# Side-chain recognition between a minibinder and a Bacillus NUMOD4 protein

The target was a NUMOD4 domain-containing protein from Bacillus, possibly a single domain of the full protein.

Target sequence: MTNELFELWMPVKGYEGLYEVSDLGRIKRLERYVINEYGNEEILEERILNQYNGEYKTVSLYRDGKQDWISVHRIVAQAFIDNPHGKPCVNHRDLDKRNNDVRNLEWVTHKENTLHWMQARSSKIIAS

Starting minibinder, 64 residues: SRERLERGLDEIKEAAREVVRELGAPEELAEYFDELLEVQAESGSRKLARRLLAAFVRRVLEQQ

Modelled complex:
């Protein structure tokens, strides 16, 4: 539908002014001026970041000359979903770890996460 | 209270509709924003919803 075409962008938590994340799970580097190794100003162009495939999708973000590897689903949840109870995990509602649309994500405890995956497996077995 | 949060979120949704109407943007953008705010109703925060409204306004303005 129009969700994929419109896309809303929010600052990546801890990387405000450097990166933004969309409600569809894309991450972009913002345009900015930097000082290169020779002391000269250089323009970093805006760019949608490539995502790396492991158990979870991840991206490499840079801040103050340091590189961090961060899970995309956590970046999306931190930007778009309030976590007032400080829950430690982000769960994929459809159990597809590649689907980082914010509507598919929720903050959960370790226990809730385990129960969700157990419930989904049990429902499949019983229904089949 | 849940009632105050729901009223606050409704006010933010209405603000988004006013922006869409005022700028002559497609009505489906307001519907998109409504769906995104329904995620916030589960989490219970107006502070994030207001930041989302600001991002929404920026995004609509960028289209025109």
């Amino acid at each position: 539908m129009t969700n994929e075409l419109f896309e809303l962008w929010m600052p990546v938590k801890g990387y405000e002014g450097l990166y933004e994340v969309s409600d569809l799970g894309r991450i972009k580097r913002l345009e900015r001026y930097v000082i290169n190794e020779y002391g000269n100003e250089e323009i970093l162009e805006e760019r949608i970041l490539n995502q790396y495939n492991g158990e979870y999708k991840t991206v490499s973000l840079y801040r103050d000359g340091k590189q961090d590897w961060i899970s995309v689903h956590r970046i999306v949840a931190q930007a778009f979903i309030d976590n007032p109870h400080g829950k430690p995990c982000v769960n994929h509602r459809d159990l597809d770890k590649r689907n980082n649309d914010v509507r598919n994500l929720e903050w959960v405890t370790h226990k809730e996460n385990t129960l969700h995956w157990m419930q989904a497996r049990s429902s499949k077995i019983i229904a089949s | 209270s849940r009632e105050r949060l729901e009223r606050g979120l409704d006010e933010i949704k209405e603000a988004a509709r006013e922006v869409v109407r005022e700028l002559g943007a497609p009505e489906e953008l307001a519907e998109y924003f409504d769906e995104l705010l329904e995620v916030q109703a589960e989490s219970g925060s107006r502070k994030l919803a207001r930041r989302l409204l600001a991002a929404f306004v920026r995004r609509v303005l960028e289209q025109q």

The site on the target combined the nonpolar side chains of Phe6, Leu8, Met10, Phe80 and Ile81 with the charges of Asp23, Asp82 and Arg103. The binder faced it mainly with its second and third helices. All structures and outcomes were computed predictions, not measurements. Each step was compared with its parent, the best design up to that point.

## 1. Isoleucine in place of Arg46

With isoleucine in place of Arg46, the design was expected to be a stronger binder, and it became the parent. The arginine, in the loop between the two helices, had no lasting contact with the target, and isoleucine only grazed target Asp82. Elsewhere, binder Ser45 gained packing against target Pro84, and binder Arg59 a hydrogen bond to the backbone of target Leu5, so the benefit may have been indirect.

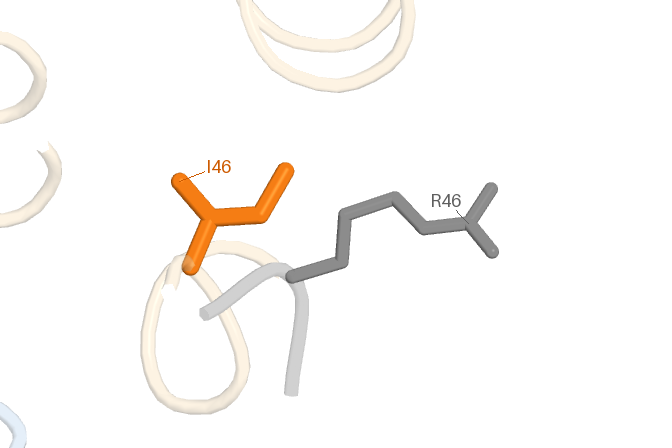
Isoleucine in place of Arg46, with the old side chain gray and the new one orange; target residues, blue in close-ups, are too distant to appear here. The close-ups each come from a single predicted structure, whose polar contacts are dashed; the description keeps to bonds found in a majority of the models.

## 2. Histidine in place of Tyr32

Histidine in place of Tyr32, in helix 2, left predicted binding about the same, and the parent was retained. Both rings lay against target Phe6 and hydrogen-bonded to target Asp23. Histidine added a hydrogen bond to target Arg103 but gave up one to the Phe6 backbone, and binder Val60 lost touch with Phe6. Gains and losses apparently cancelled.

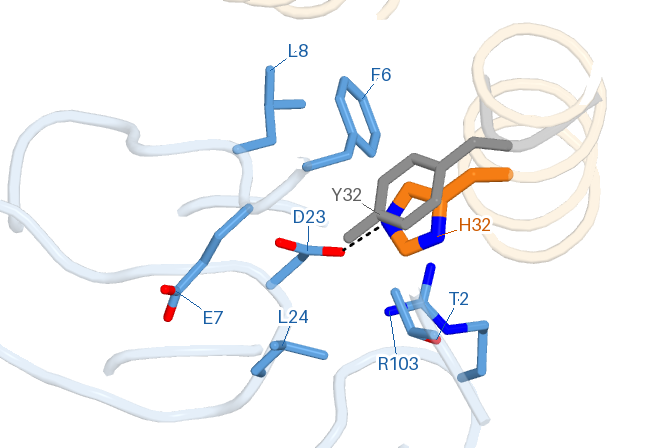
Histidine in place of Tyr32, with target residues including Phe6, Asp23 and Arg103.

## 3. Serine in place of Glu35

Serine in place of Glu35, in helix 2, was expected to give a stronger binder and was carried forward. A salt bridge with target Arg103 gave way to a hydrogen bond and packing, and binder Leu36 now also rested against that arginine. The smaller side chain may have allowed a closer fit, worth more than an ion pair that had to compete with water.

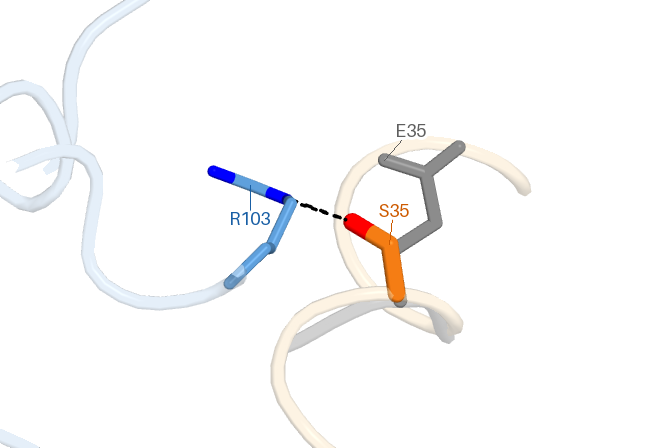
Serine in place of Glu35, with target Arg103.

## 4. Lysine in place of Arg58

The variant with lysine in place of Arg58, in helix 3, was expected to bind about as well as the parent and was not kept. Arginine had only brushed target Trp9, and lysine found no consistent partner. The mutation preserved the positive charge at a position that seemed to contribute little in this parent.

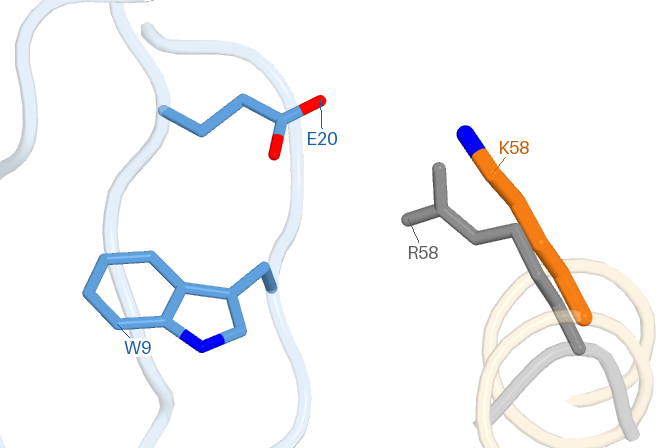
Lysine in place of Arg58, with target Trp9 and Glu20.

## 5. Histidine in place of Tyr32, lysine in place of Arg59

Histidine in place of Tyr32 together with lysine in place of Arg59 was expected to make a stronger binder, and both entered the parent. His32 kept the tyrosine's contacts with target Phe6 and Asp23, adding packing on Glu7 and a hydrogen bond to Arg103. In helix 3, Lys59 kept the arginine's contacts with target Phe6 and Glu7 and also engaged Leu8 and the Leu5 backbone.

Binder Pro26 and Glu28 closed on target Phe6 as binder Phe56 left it, and binder Arg58 formed a salt bridge with target Glu20. Histidine alone had been neutral, but before Ser35 was present, so the gain could not be assigned to either mutation.

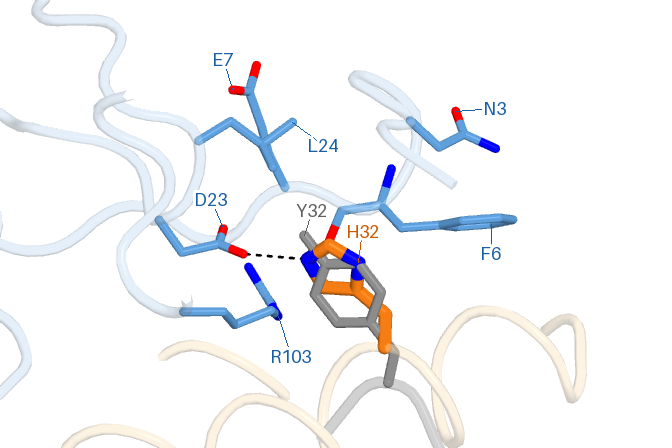
Histidine in place of Tyr32, with target residues including Phe6, Glu7, Asp23 and Arg103.

## 6. Lysine in place of Leu36

With lysine in place of Leu36, the design was expected to be a far weaker binder and was set aside. From helix 2, the leucine had nestled against target Leu8, Asp23 and Arg103. The variant could not be placed reliably on the target. Burying a charge in this snug position probably cost more than any pairing with Asp23 could repay.

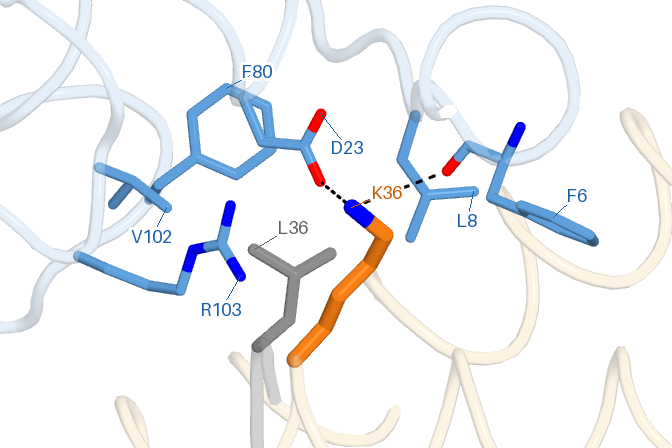
Lysine in place of Leu36, with target residues including Leu8, Asp23 and Arg103.

## 7. Tyrosine in place of Arg51

Tyrosine in place of Arg51, in helix 3, was expected to yield a weaker binder, so the parent stood. Arginine had lain against target Met10, which tyrosine only skimmed, perhaps because a rigid ring adapts less readily than a flexible chain. Binder Lys59 gained contacts with target Glu4 and Leu5, but binder Pro26 and His32 lost their packing on target Phe6 and Asp23, respectively.

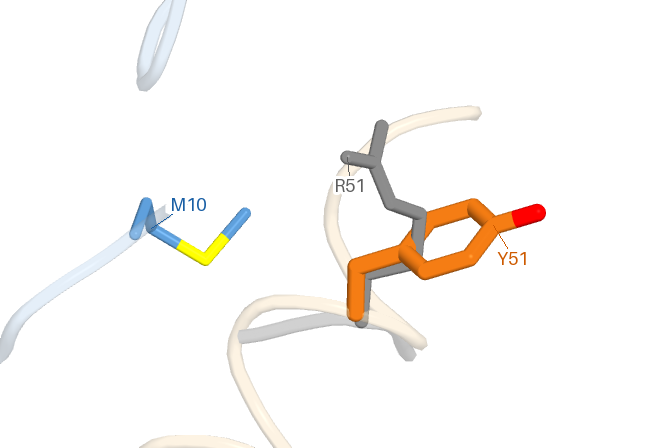
Tyrosine in place of Arg51, with target Met10.

## 8. Glycine in place of Leu36, isoleucine in place of Glu42

The design with glycine in place of Leu36 and isoleucine in place of Glu42 was expected to be a far weaker binder, and neither mutation was kept. No trustworthy model of the complex emerged. Glycine removed the side chain that met target Leu8, Asp23 and Arg103 and may have loosened helix 2, while isoleucine could not reproduce the glutamate's salt bridge with target Arg93. Either loss could have contributed.

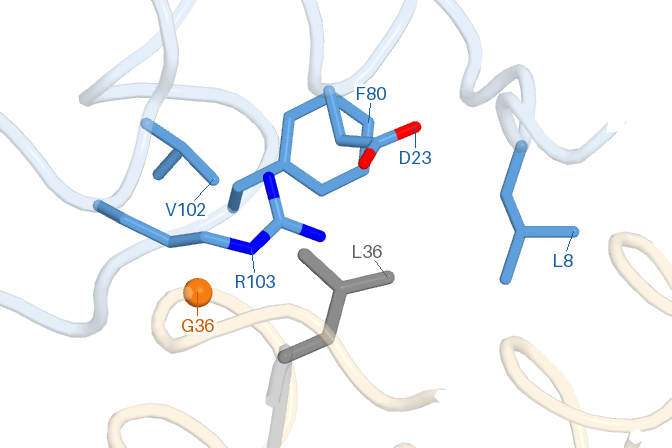
Glycine in place of Leu36, laid onto the parent's pose, with target residues including Leu8, Asp23 and Arg103.

## 9. Arginine in place of Glu42, tyrosine in place of Arg51

The design with arginine in place of Glu42 and tyrosine in place of Arg51 was expected to be a stronger binder, and it became the parent. Arg42 gave up the salt bridge with target Arg93, lay against that residue despite their like charges, and hydrogen-bonded to the target backbone at Arg103 and Leu105. Tyr51 again scarcely reached target Met10.

Since tyrosine alone had been unfavorable in the same parent, the gain pointed to Arg42. Its long side chain and guanidinium group suit backbone carbonyls, and those bonds plausibly outweighed the repulsion. Binder Lys47 also came to rest on target Asp82.

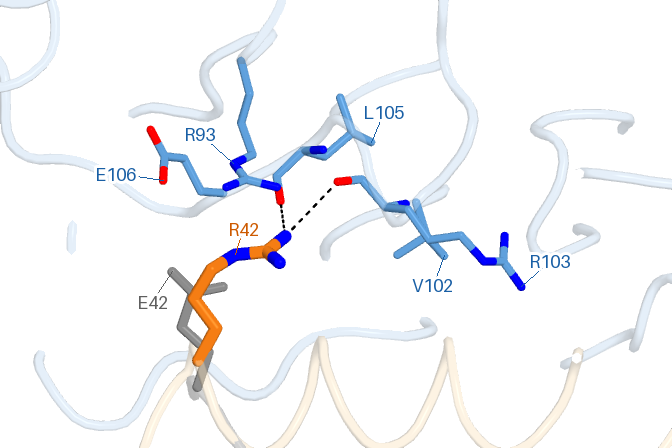
Arginine in place of Glu42, with target residues including Arg93, Arg103 and Leu105.

## 10. Tyrosine in place of Ser45, leucine in place of Lys59

Tyrosine in place of Ser45 with leucine in place of Lys59 was expected to produce a weaker binder, and the pair was dropped. In the loop, Tyr45 still touched target Asp82 and Pro84 but lacked the serine's hydrogen bond to Asp82. Leu59 retained contact with target Phe6 while losing Leu8 and the backbone bonds to Leu5 and Glu7. Contacts also shifted around target Phe6. The lost hydrogen bonds offered a likely explanation, although the two mutations were not separated.

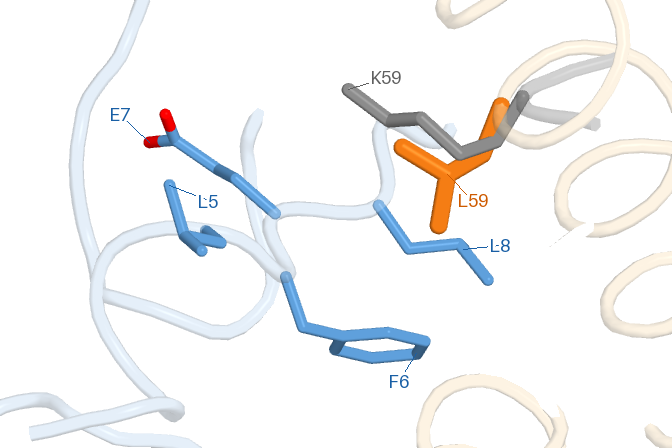
Leucine in place of Lys59, with target Leu5, Phe6, Glu7 and Leu8.

## 11. Aspartate in place of Val39

Aspartate in place of Val39, in helix 2, was expected to make a far weaker binder and was rejected. Valine had fitted against target Ile81, Val102 and Arg103, whereas aspartate kept only a glancing contact with Arg103. A carboxylate is costly to strip of water and probably suited this largely nonpolar patch poorly, even with a positive charge nearby.

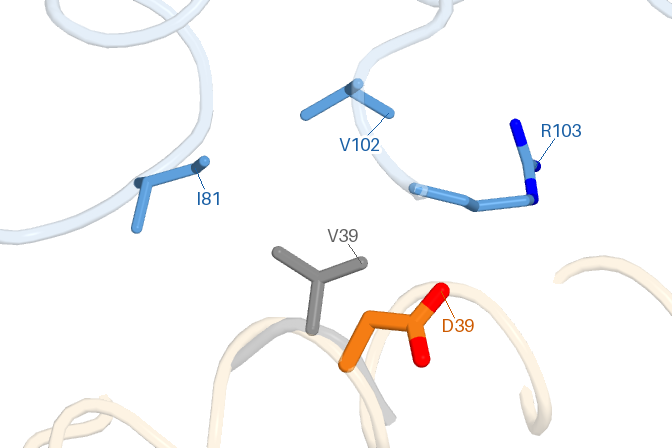
Aspartate in place of Val39, with target Ile81, Val102 and Arg103.

## 12. Arginine in place of Leu52

With arginine in place of Leu52, in helix 3, the design was expected to be a far weaker binder, and the leucine stayed. It had covered target Met10 and Phe80, and without it the prediction settled on no dependable arrangement. A long, charged side chain was presumably a poor match for that hydrophobic surface.

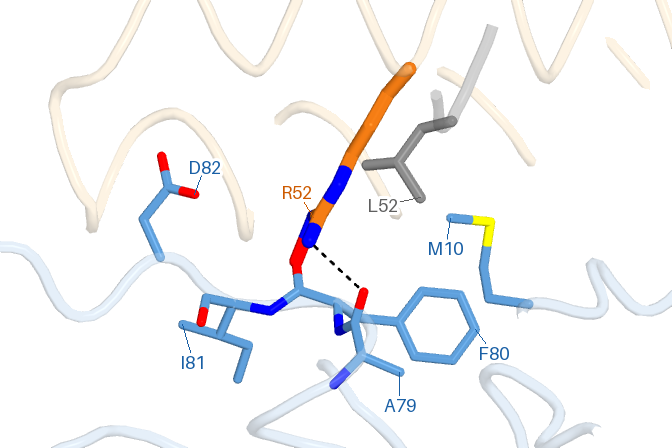
Arginine in place of Leu52, with target residues including Met10, Phe80 and Ile81.

## 13. Glutamine in place of Arg42, glutamate in place of Tyr51

Glutamine in place of Arg42 and glutamate in place of Tyr51 were together expected to give a weaker binder and were not adopted. Gln42 hydrogen-bonded to target Arg93 but no longer to the backbone of target Arg103 and Leu105. Glu51, like tyrosine, made only marginal contact with target Met10. The result was consistent with a role for the backbone bonds, though an effect of the new charge at position 51 could not be excluded.

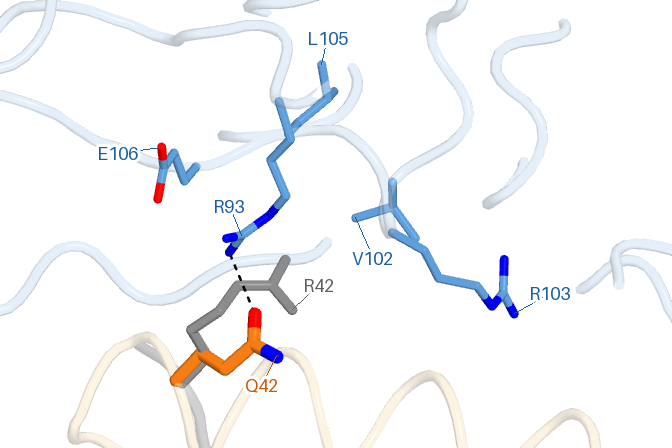
Glutamine in place of Arg42, with target residues including Arg93, Arg103 and Leu105.

## 14. Lysine in place of Leu36

Lysine in place of Leu36, now in the parent carrying Arg42 and Tyr51, was again expected to give a far weaker binder and was discarded. The leucine had still been seated against target Leu8, Asp23 and Arg103, and the variant again lacked a credible binding mode. The contacts added by binder Arg42 apparently could not compensate.

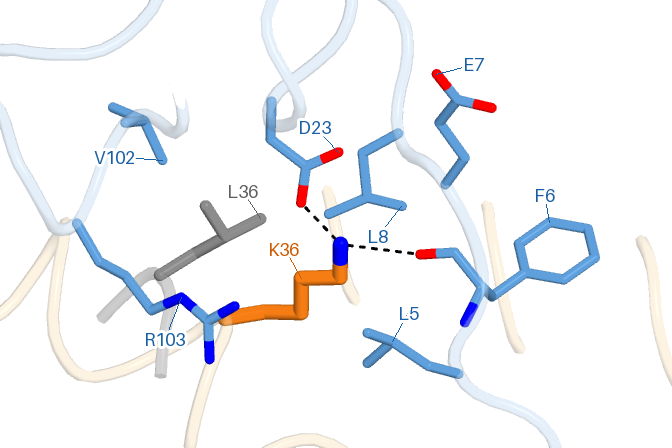
Lysine in place of Leu36, with target residues including Phe6, Leu8, Asp23 and Arg103.

## 15. Glutamate in place of Lys47

The variant with glutamate in place of Lys47, in the loop, was expected to be a weaker binder, leaving the parent unchanged. Lysine had leaned on target Asp82, and glutamate put a like charge beside it. New hydrogen bonds formed to Asp82, including from the binder backbone at positions 47 and 48. Repulsion, along with packing lost at target Phe6, Leu8 and Asp23, seems to have outweighed them.

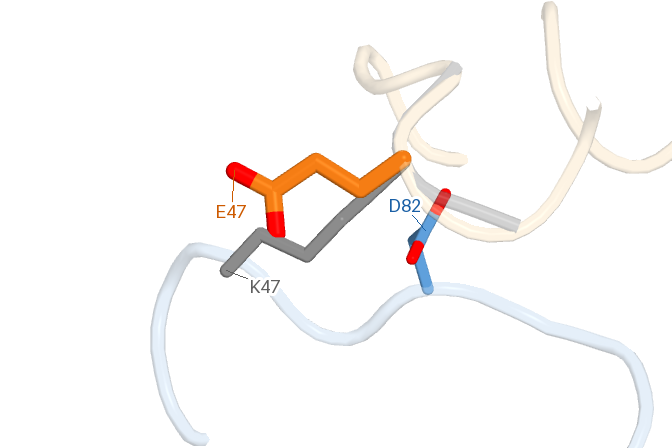
Glutamate in place of Lys47, with target Asp82.

## 16. Lysine in place of Leu29, phenylalanine in place of Ala55

Lysine in place of Leu29 combined with phenylalanine in place of Ala55 was expected to make a weaker binder, and neither was retained. In helix 2, Lys29 met target Phe6 as leucine had. In helix 3, Phe55 pressed on target Met10 and Pro11, where alanine had lightly touched Leu8, Trp9 and Met10. Around target Phe6, binder Phe56 and Val60 took over from Pro26 and Glu28. These mixed changes did not clearly explain the outcome.

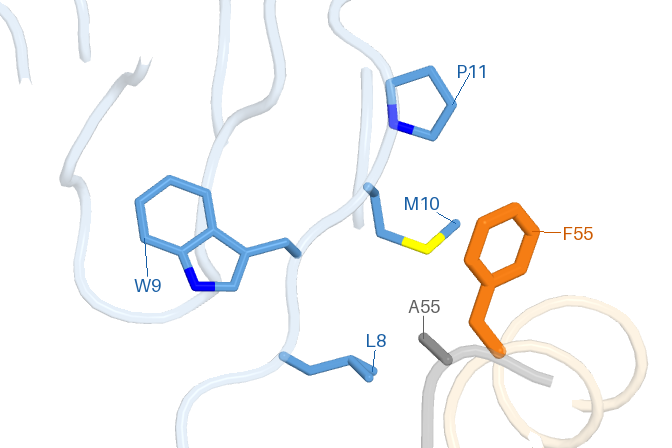
Phenylalanine in place of Ala55, with target Leu8, Trp9, Met10 and Pro11.

## 17. Arginine in place of His32, leucine in place of Arg42

With arginine in place of His32 and leucine in place of Arg42, the design was expected to be a far weaker binder and was set aside. Its position on the target was too uncertain to interpret. The mutations removed both the ring that had engaged target Phe6, Asp23 and Arg103 and the donor to the target backbone at Arg103 and Leu105. Their separate shares remained unknown.

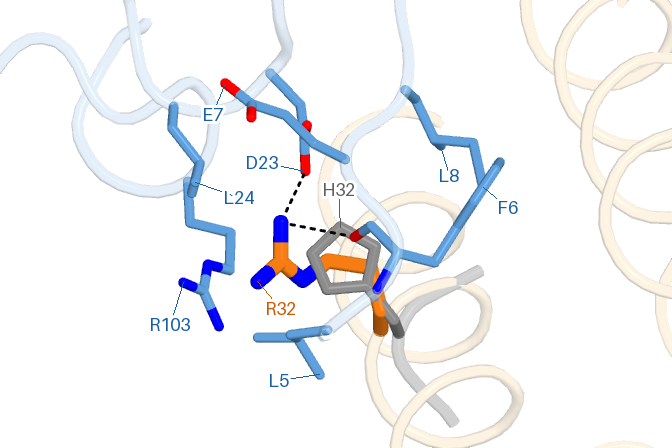
Arginine in place of His32, with target residues including Phe6, Asp23 and Arg103.

## 18. Valine in place of Arg58

Valine in place of Arg58 was expected to yield a weaker binder and was not kept. In this parent the arginine hydrogen-bonded to the backbone of target Trp9 and paired with target Glu20, while valine made no persistent contact. Lysine had been tolerated in step 4, probably because it kept the charge, or because those interactions had not yet formed.

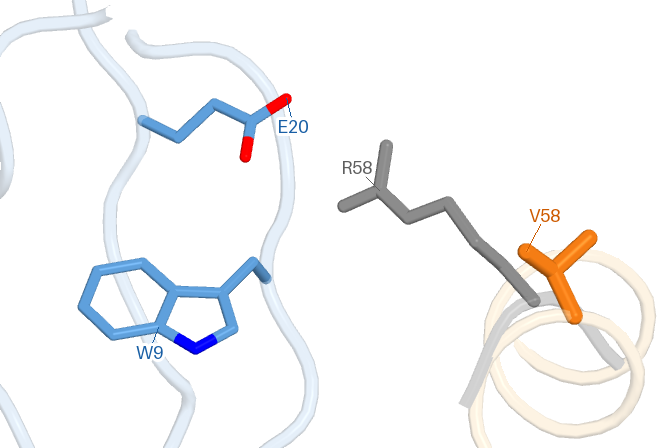
Valine in place of Arg58, with target Trp9 and Glu20.

## The resulting design and the target's preferences

The best design was that of step 9, which differed from the start by His32, Ser35, Arg42, Ile46, Tyr51 and Lys59. It was expected to be a far stronger binder than the starting design, and its interface was predicted with confidence.

Final sequence: SRERLERGLDEIKEAAREVVRELGAPEELAEHFDSLLEVQARSGSIKLARYLLAAFVRKVLEQQ

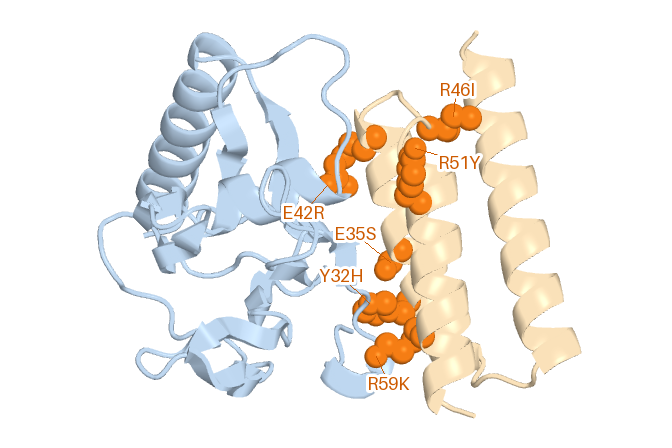
The whole final complex, with the target pale blue, the binder pale orange and the side chains that differ from the start as orange spheres.

The predictions favored a nonpolar center: binder Leu36 against target Leu8, binder Val39 against target Ile81 and Val102, and binder Leu52 against target Met10 and Phe80, with binder Leu48 alongside.

Around it, they favored polar side chains that could both pack and donate hydrogen bonds. On the binder, these were histidine at 32, serine rather than glutamate at 35, and arginine at 42 and lysine at 59 to reach the target backbone, although His32 and Lys59 showed their benefit only as a pair. Binder Arg58 supplied a partner for target Glu20, and binder Ser45 and Lys47 suited target Asp82.

The changes most clearly disfavored were charges at binder positions 36, 39 and 52. An acidic residue at 47 and a short nonpolar one at 58 carried smaller predicted penalties, as did paired mutations that removed the hydrogen bonds from Arg42 or Lys59 to the target backbone; replacing His32 and Arg42 together carried a large one.